Shaping a minibinder against a NUDIX domain protein

The surface covered on this NUDIX domain-containing protein from Eubacteriales includes an acidic helix, strands bearing aromatic side chains, several polar loops and the N-terminal tail. The binder is a helical protein of 91 residues.

Target sequence: MKNNDVSINTVHGIFTYRAAALIINDDKLLVARHKNNPCYYAVGGAVKINETSEEAVVREVLEETGASMEIDRLVFVQERFFKYSGENHHEIVFFYFMKYRTDVNILENSYTDQGENETLHWLPISNLKQFNIVPDFLKYNLAGNLNDVKHIITKE

Starting binder: MKEKAISIASKLRDKHAADKDNPLMDYAVEKFDMIIEDLKAVKNDKDFDKLMRHASKAVDFGVEAGQEDFYDDMRALKEFLDDNYEKLVSQ

In silico complex, binder last:
Amino acid sequence: MKNNDVSINTVHGIFTYRAAALIINDDKLLVARHKNNPCYYAVGGAVKINETSEEAVVREVLEETGASMEIDRLVFVQERFFKYSGENHHEIVFFYFMKYRTDVNILENSYTDQGENETLHWLPISNLKQFNIVPDFLKYNLAGNLNDVKHIITKE
Amino acid sequence: MKEKAISIASKLRDKHAADKDNPLMDYAVEKFDMIIEDLKAVKNDKDFDKLMRHASKAVDFGVEAGQEDFYDDMRALKEFLDDNYEKLVSQ
């Protein structure tokens, strides 16, 4: 087996460890979307074995946007529990604010490393509730004081 | 091994292409086609990592889009590819 993502199958379910980037510029959040899917999602992916979540989020940002960004800070830790296709899923997701530099210039509707049908978009933080954003808690939790890490538990 | 992997991915592509009422039919077809093209090009670890990254992202999308048949099929294909890594990159 060559794949080293922290996504582990057990008789009790699947454990996955993820890191996600919260990239904000001019009060807009960077998200990705596939052309024919109404769902928007943060840049991110599975953490690899022997990789920190900080290393993972920097790697995912570079892979998906082409930009190197530094971490500002950890803002959310999500425990996510759901059953899908007959299997229990247990996920831990670390969400990091990233330091966005204006010289990076990630453009609206540019595409990710997944091909021309997956594109990047800047959504106004004041209007996130109007979009189908995954995870849903982001719609309600990016306003206000985010100096302390928030622990989010989602059972679906 | 490569021909077998392409055959498996092609059958899955055709299965999902036949599901005309599924709103994710176009996405499923696109992702299986991407895997097939990756398989045609795979020669080394870098190529295999690209292939596996595409498959892994598609599996994640299947969960978020709520498409169990696509999720099951792509995950099974991903496991098959990972189990046969050495044969897929060897000459």
């Amino acid at each position: 087996m060559k794949n080293n993502d922290v996504s582990i199958n057990t008789v009790h379910g699947i454990f996955t460890y993820r890191a996600a980037a919260l990239i904000i510029n001019d009060d807009k959040l960077l998200v990705a979307r596939h052309k024919n899917n109404p769902c928007y999602y943060a840049v991110g992916g599975a953490v690899k074995i022997n990789e920190t979540s900080e290393e993972a989020v920097v790697r995912e940002v570079l892979e998906e946007t082409g930009a190197s960004m530094e971490i500002d800070r950890l803002v959310f830790v999500q425990e996510r529990f759901f059953k899908y296709s007959g299997e229990n899923h247990h996920e831990i997701v670390f969400f990091y604010f990233m330091k966005y530099r204006t010289d990076v210039n990630i453009l609206e509707n540019s595409y990710t490393d997944q091909g021309e049908n997956e594109t990047l978009h800047w959504l106004p933080i004041s209007n996130l509730k109007q979009f189908n954003i995954v995870p849903d808690f982001l719609k309600y939790n990016l306003a206000g004081n985010l100096n302390d890490v928030k622990h989010i538990i989602t059972k679906e | 091994m490569k021909e077998k992997a392409i055959s498996i991915a092609s059958k899955l592509r055709d299965k999902h292409a036949a599901d005309k009422d599924n709103p994710l039919m176009d996405y499923a077809v696109e992702k299986f086609d991407m895997i097939i093209e990756d398989l045609k090009a795979v020669k080394n670890d870098k190529d295999f990592d690209k292939l596996m990254r595409h498959a892994s992202k598609a599996v994640d999308f299947g969960v978020e889009a709520g498409q169990e048949d696509f999720y099951d099929d792509m995950r099974a294909l991903k496991e098959f590819l990972d189990d046969n890594y050495e044969k897929l990159v060897s000459q």

Every structure and every effect on binding described here is computed, not measured. Each trial alters the incumbent, the best design so far, and is judged against it.

Trial 1 makes R53S and S56D in the binder's third helix. R53 forms salt bridges with target E60, E63, E64 and D113, while S56 only grazes target D5. The variant's predicted affinity falls sharply, and no reliable pose emerges. Removing a positive charge and adding a negative one probably suits this acidic patch poorly.

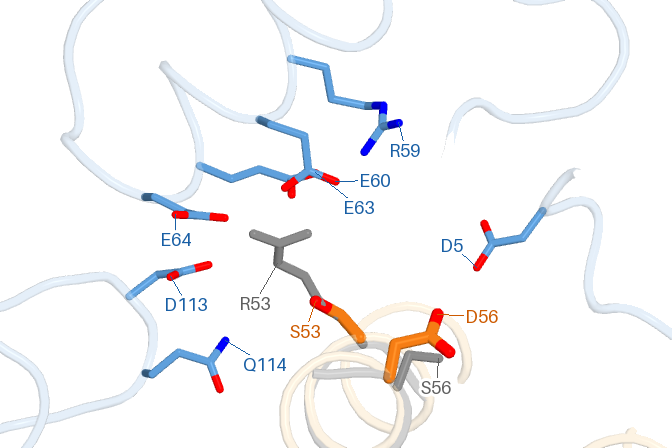
R53S and S56D near target D5, E60, E63, E64 and D113, with old side chains gray, new ones orange and target residues blue. Throughout, dashed lines are the polar contacts of just the one model drawn; the text follows the consensus of the predictions, so the two can differ.

Trial 2 combines K57Q and D82Y. Binder K57 pairs with target E60 and E64 and hydrogen-bonds to the target's G44 backbone; binder D82 bonds to the backbone of the target's tail. Calculations indicate that the pair strongly disfavors complex formation. With no dependable pose, either lost charge pairing or added bulk could be responsible.

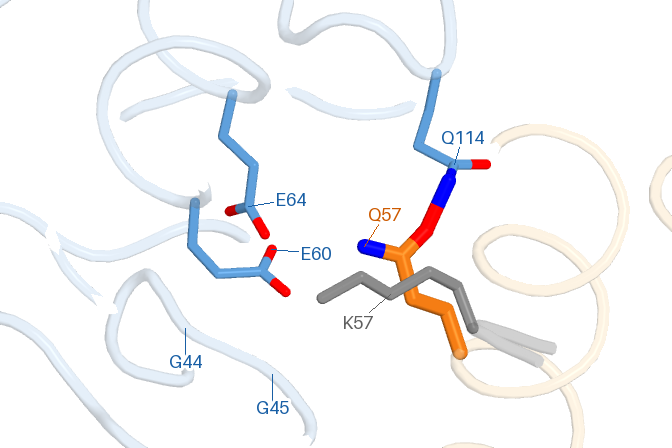
K57Q beside target G44, E60, E64 and Q114.

Trial 3 introduces E68I and Y71R in the fourth helix. Both original residues rest against target Y84 and S85, and Y71 also hydrogen-bonds to target H89. Modelled affinity is greatly reduced, and the binder's placement becomes uncertain. Losing a ring that can both pack and hydrogen-bond may contribute.

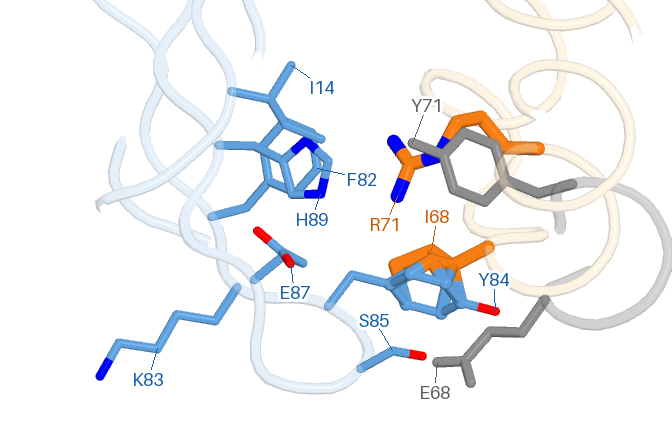
E68I and Y71R near target F82, Y84, S85, E87 and H89.

Trial 4 pairs R53M with R75K. Binder R53 engages the acidic patch, and R75 forms a salt bridge with target E87. The changes appear to compromise predicted binding severely, leaving no trustworthy pose. Lysine keeps its charge whereas methionine has none, making position 53 the likelier cause.

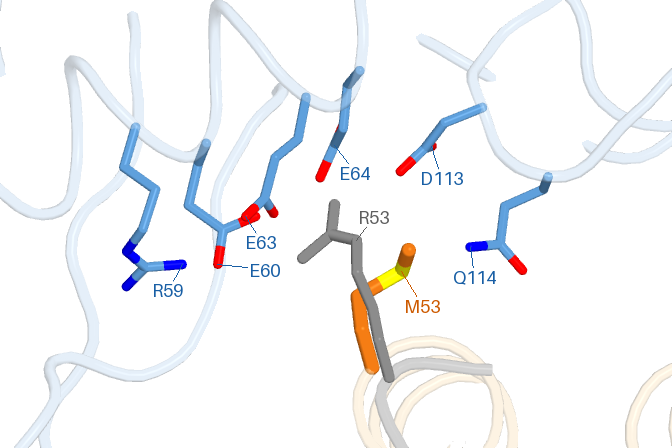
R53M facing target E60, E63, E64 and D113.

Trial 5 makes D45E and R75D. Binder D45 lies against target K2, and R75 pairs with target E87. The variant's computed affinity decreases. E45 gains a salt bridge to target K2, but D75 has no lasting contact. Reversing the charge opposite a glutamate plausibly costs more than the new bridge returns.

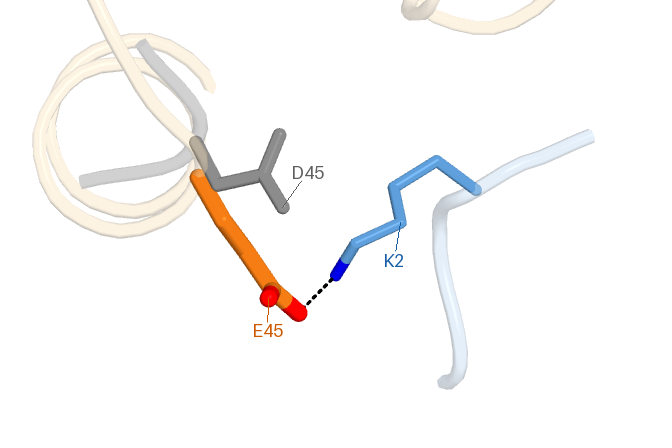
D45E beside target K2.

Trial 6 combines V63I and D82N. Binder V63 packs against target F82 and Y84, while D82 bonds to the backbone of target K2 and N3. Calculations indicate that the pair favors complex formation, and this variant becomes the incumbent. I63 meets the same rings, perhaps filling the space better with its extra carbon. N82 keeps the bond to target N3, and binder D49 switches its salt bridge from target K2 to K48.

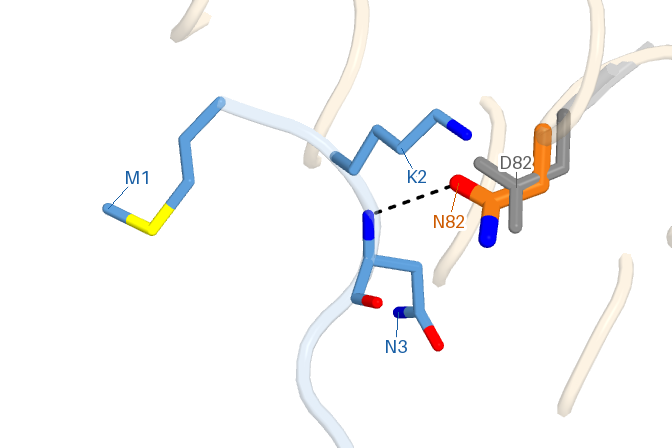
D82N beside target M1, K2 and N3.

Trial 7 introduces K57H and E64D. Binder K57 bridges to the acidic helix, while binder E64 pairs with target R80 and touches target V134. Predicted affinity is essentially unchanged, so the incumbent stays. H57 still packs against target Q114 and gains a hydrogen bond to target E118, which may offset the lost salt bridges. The shorter D64 makes only glancing contacts.

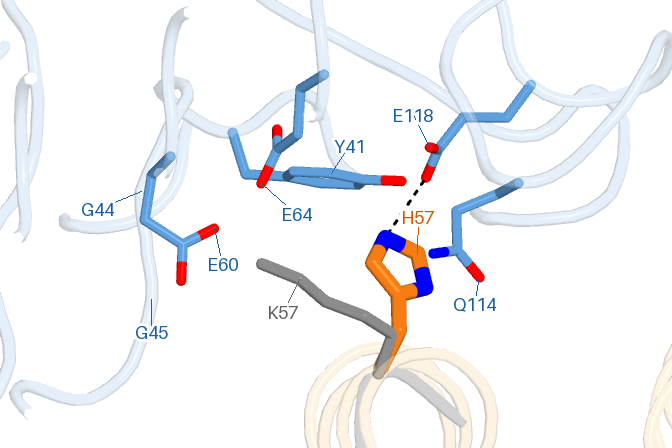
K57H among target G44, E60, E64, Q114 and E118.

Trial 8 makes K31F and H54R. Binder K31 brushes target H34 and Q114, and H54 bonds to the backbone of target D113. The changes appear to boost predicted binding, and both are carried forward. F31 packs against target H34, R54 hydrogen-bonds to target Q114, and binder K57 gains a salt bridge to target E118. Ring packing and a longer hydrogen-bond donor could each help.

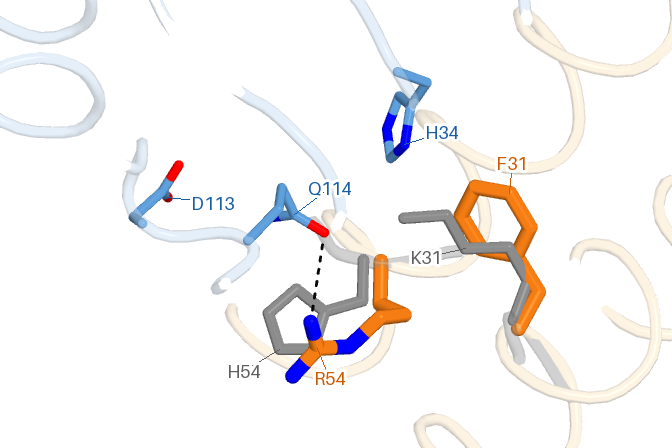
K31F and H54R near target H34, D113 and Q114.

Trial 9 combines E64I and Y71Q. Binder E64 now hydrogen-bonds to target N37, while Y71 packs against target Y84 and S85 and bonds to target E87 and H89. The variant's predicted affinity drops steeply, without a credible pose. Isoleucine's side chain cannot hydrogen-bond and glutamine lacks tyrosine's broad ring, so either loss may matter.

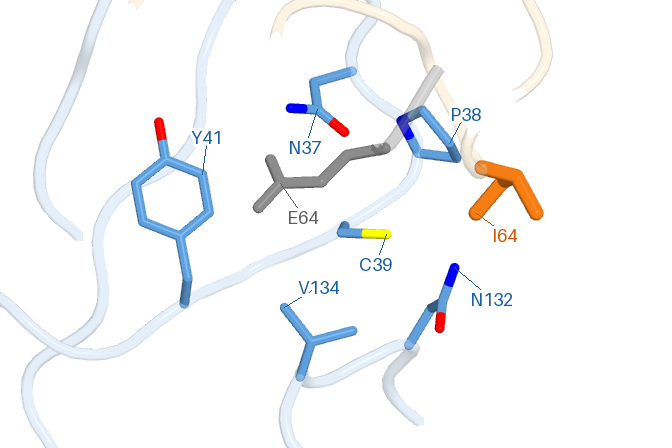
E64I near target N37, C39, Y41 and V134, with the variant laid onto the earlier design's pose.

Trial 10 makes E64T and N82D, replacing binder residues that bond to target N37 and the target's N3 backbone, respectively. Calculations indicate that the pair is roughly neutral toward complex formation, and neither change is kept. T64 preserves the bond to target N37 and touches target C39, while D82 recovers its earlier tail contacts. This hints that V63I mattered more than D82N in trial 6, although neither is tested alone.

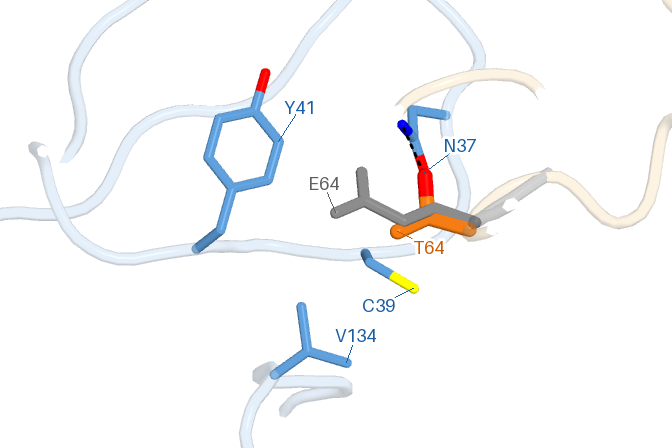
E64T near target N37, C39, Y41 and V134.

Trial 11 introduces E64M and R75P, at the binder residues that engage target N37 and E87. Modelled affinity is much reduced. M64 packs against target C39 and Y41 but makes no hydrogen bond, and P75 holds no steady contact. Binder Y71 also loses its bond to target E87, consistent with proline disturbing the fourth helix.

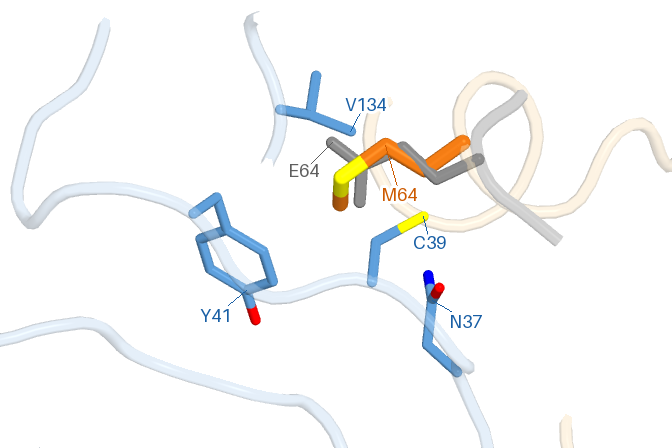
E64M near target N37, C39, Y41 and V134.

Trial 12 makes E30Y and R53Y. Binder E30 hydrogen-bonds to target N117, and R53 sits in the acidic patch. The pair appears to compromise predicted binding heavily. Y30 packs against target N117 and bonds to the target's Q114 backbone, while Y53 bonds only to target D113. A neutral hydroxyl is probably a poor substitute for arginine's salt bridges.

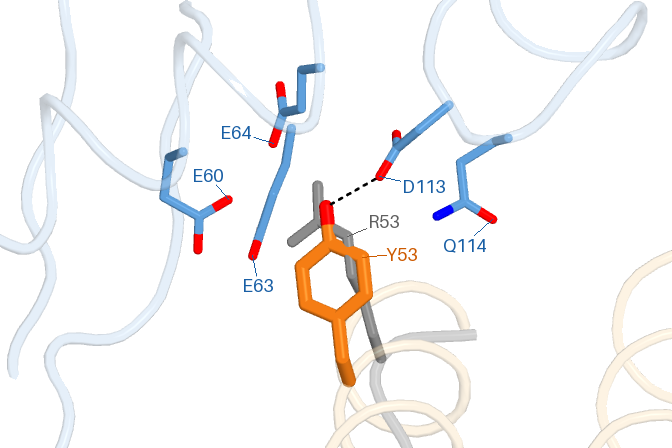
R53Y facing target E60, E63, E64, D113 and Q114.

Trial 13 combines L24F and R53M. Binder L24 lies against target N36, and R53 again starts among the target's carboxylates. The variant's computed affinity decreases greatly. F24 makes no persistent contact, and M53 merely skims target E63 and D113. The shared pattern at position 53 suggests that charge matters, since a long side chain does not suffice.

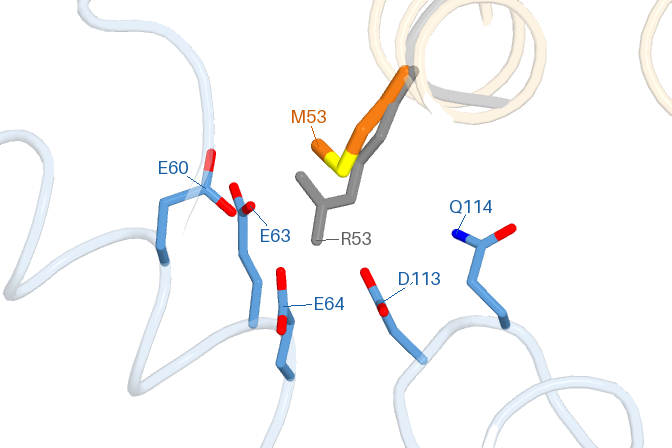
R53M near target E60, E63, E64, D113 and Q114.

Trial 14 makes Y27V and M52S. Binder Y27 packs against target K35, and M52 against target N3. Calculations indicate that the pair favors complex formation, giving a new incumbent. V27 touches target K35 and N117 and bonds to the latter through its backbone, while S52 hydrogen-bonds to target N3. Binder P23 and L24 gain contacts with target N36 and N37, so the smaller valine may let the second helix settle closer.

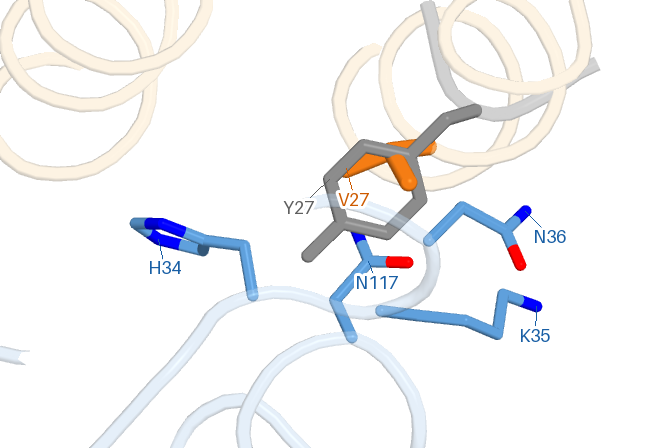
Y27V among target H34, K35, N36 and N117.

Trial 15 introduces R54K and E64L. Binder R54 bonds to target Q114, while binder E64 now bonds to target H34 and packs against target C39 and Y41. Predicted affinity is sharply reduced, and no convincing pose remains. Lysine's shorter reach may contribute, but leucine repeats the pattern of hydrophobic replacements at position 64 faring badly.

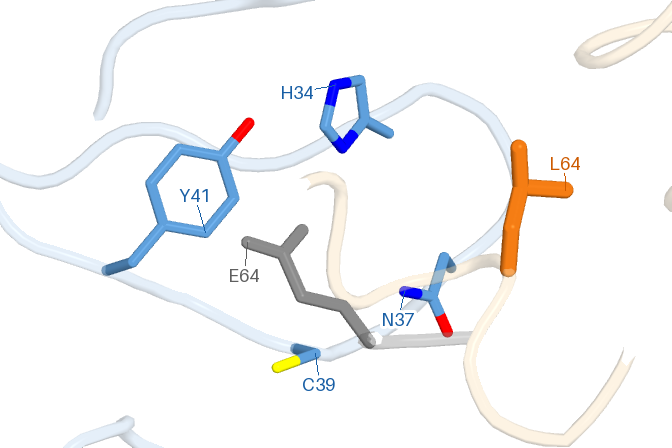
E64L near target H34, N37, C39 and Y41, with the variant laid onto the earlier design's pose.

The best design comes from trial 14 and carries Y27V, K31F, M52S, H54R, V63I and D82N. Its interface is modelled with confidence, and its predicted binding is far better than that of the start.

Final binder: MKEKAISIASKLRDKHAADKDNPLMDVAVEFFDMIIEDLKAVKNDKDFDKLSRRASKAVDFGIEAGQEDFYDDMRALKEFLNDNYEKLVSQ

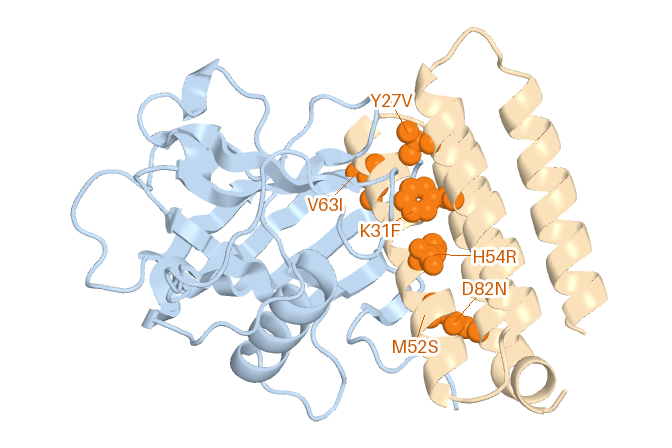
The final complex, with the target pale blue, the binder pale orange and side chains that differ from the start as orange spheres.

Because the changes come in pairs, the lessons for single positions are inferences. The predictions most consistently favor arginine at binder position 53, facing target E60, E63, E64 and D113. Around it they favor arginine at 54 for target Q114 and lysine at 57, where histidine also seems tolerated. Binder D60 pairs with target R18 in both the starting and final designs, but is untested.

On the target's aromatic side, the predictions favor isoleucine at binder position 63 against target F82 and Y84, tyrosine at 71, and arginine at 75 opposite target E87. Along the loops and tail, they favor valine at binder position 27, phenylalanine at 31 against target H34, and serine at 52 beside target N3. Binder position 64 appears to need a polar side chain such as glutamate, aspartate or threonine, and 82 accepts asparagine or aspartate. The predictions argue against uncharged residues at 53, hydrophobic ones at 64, loss of the ring at 71, and an acid or proline at 75.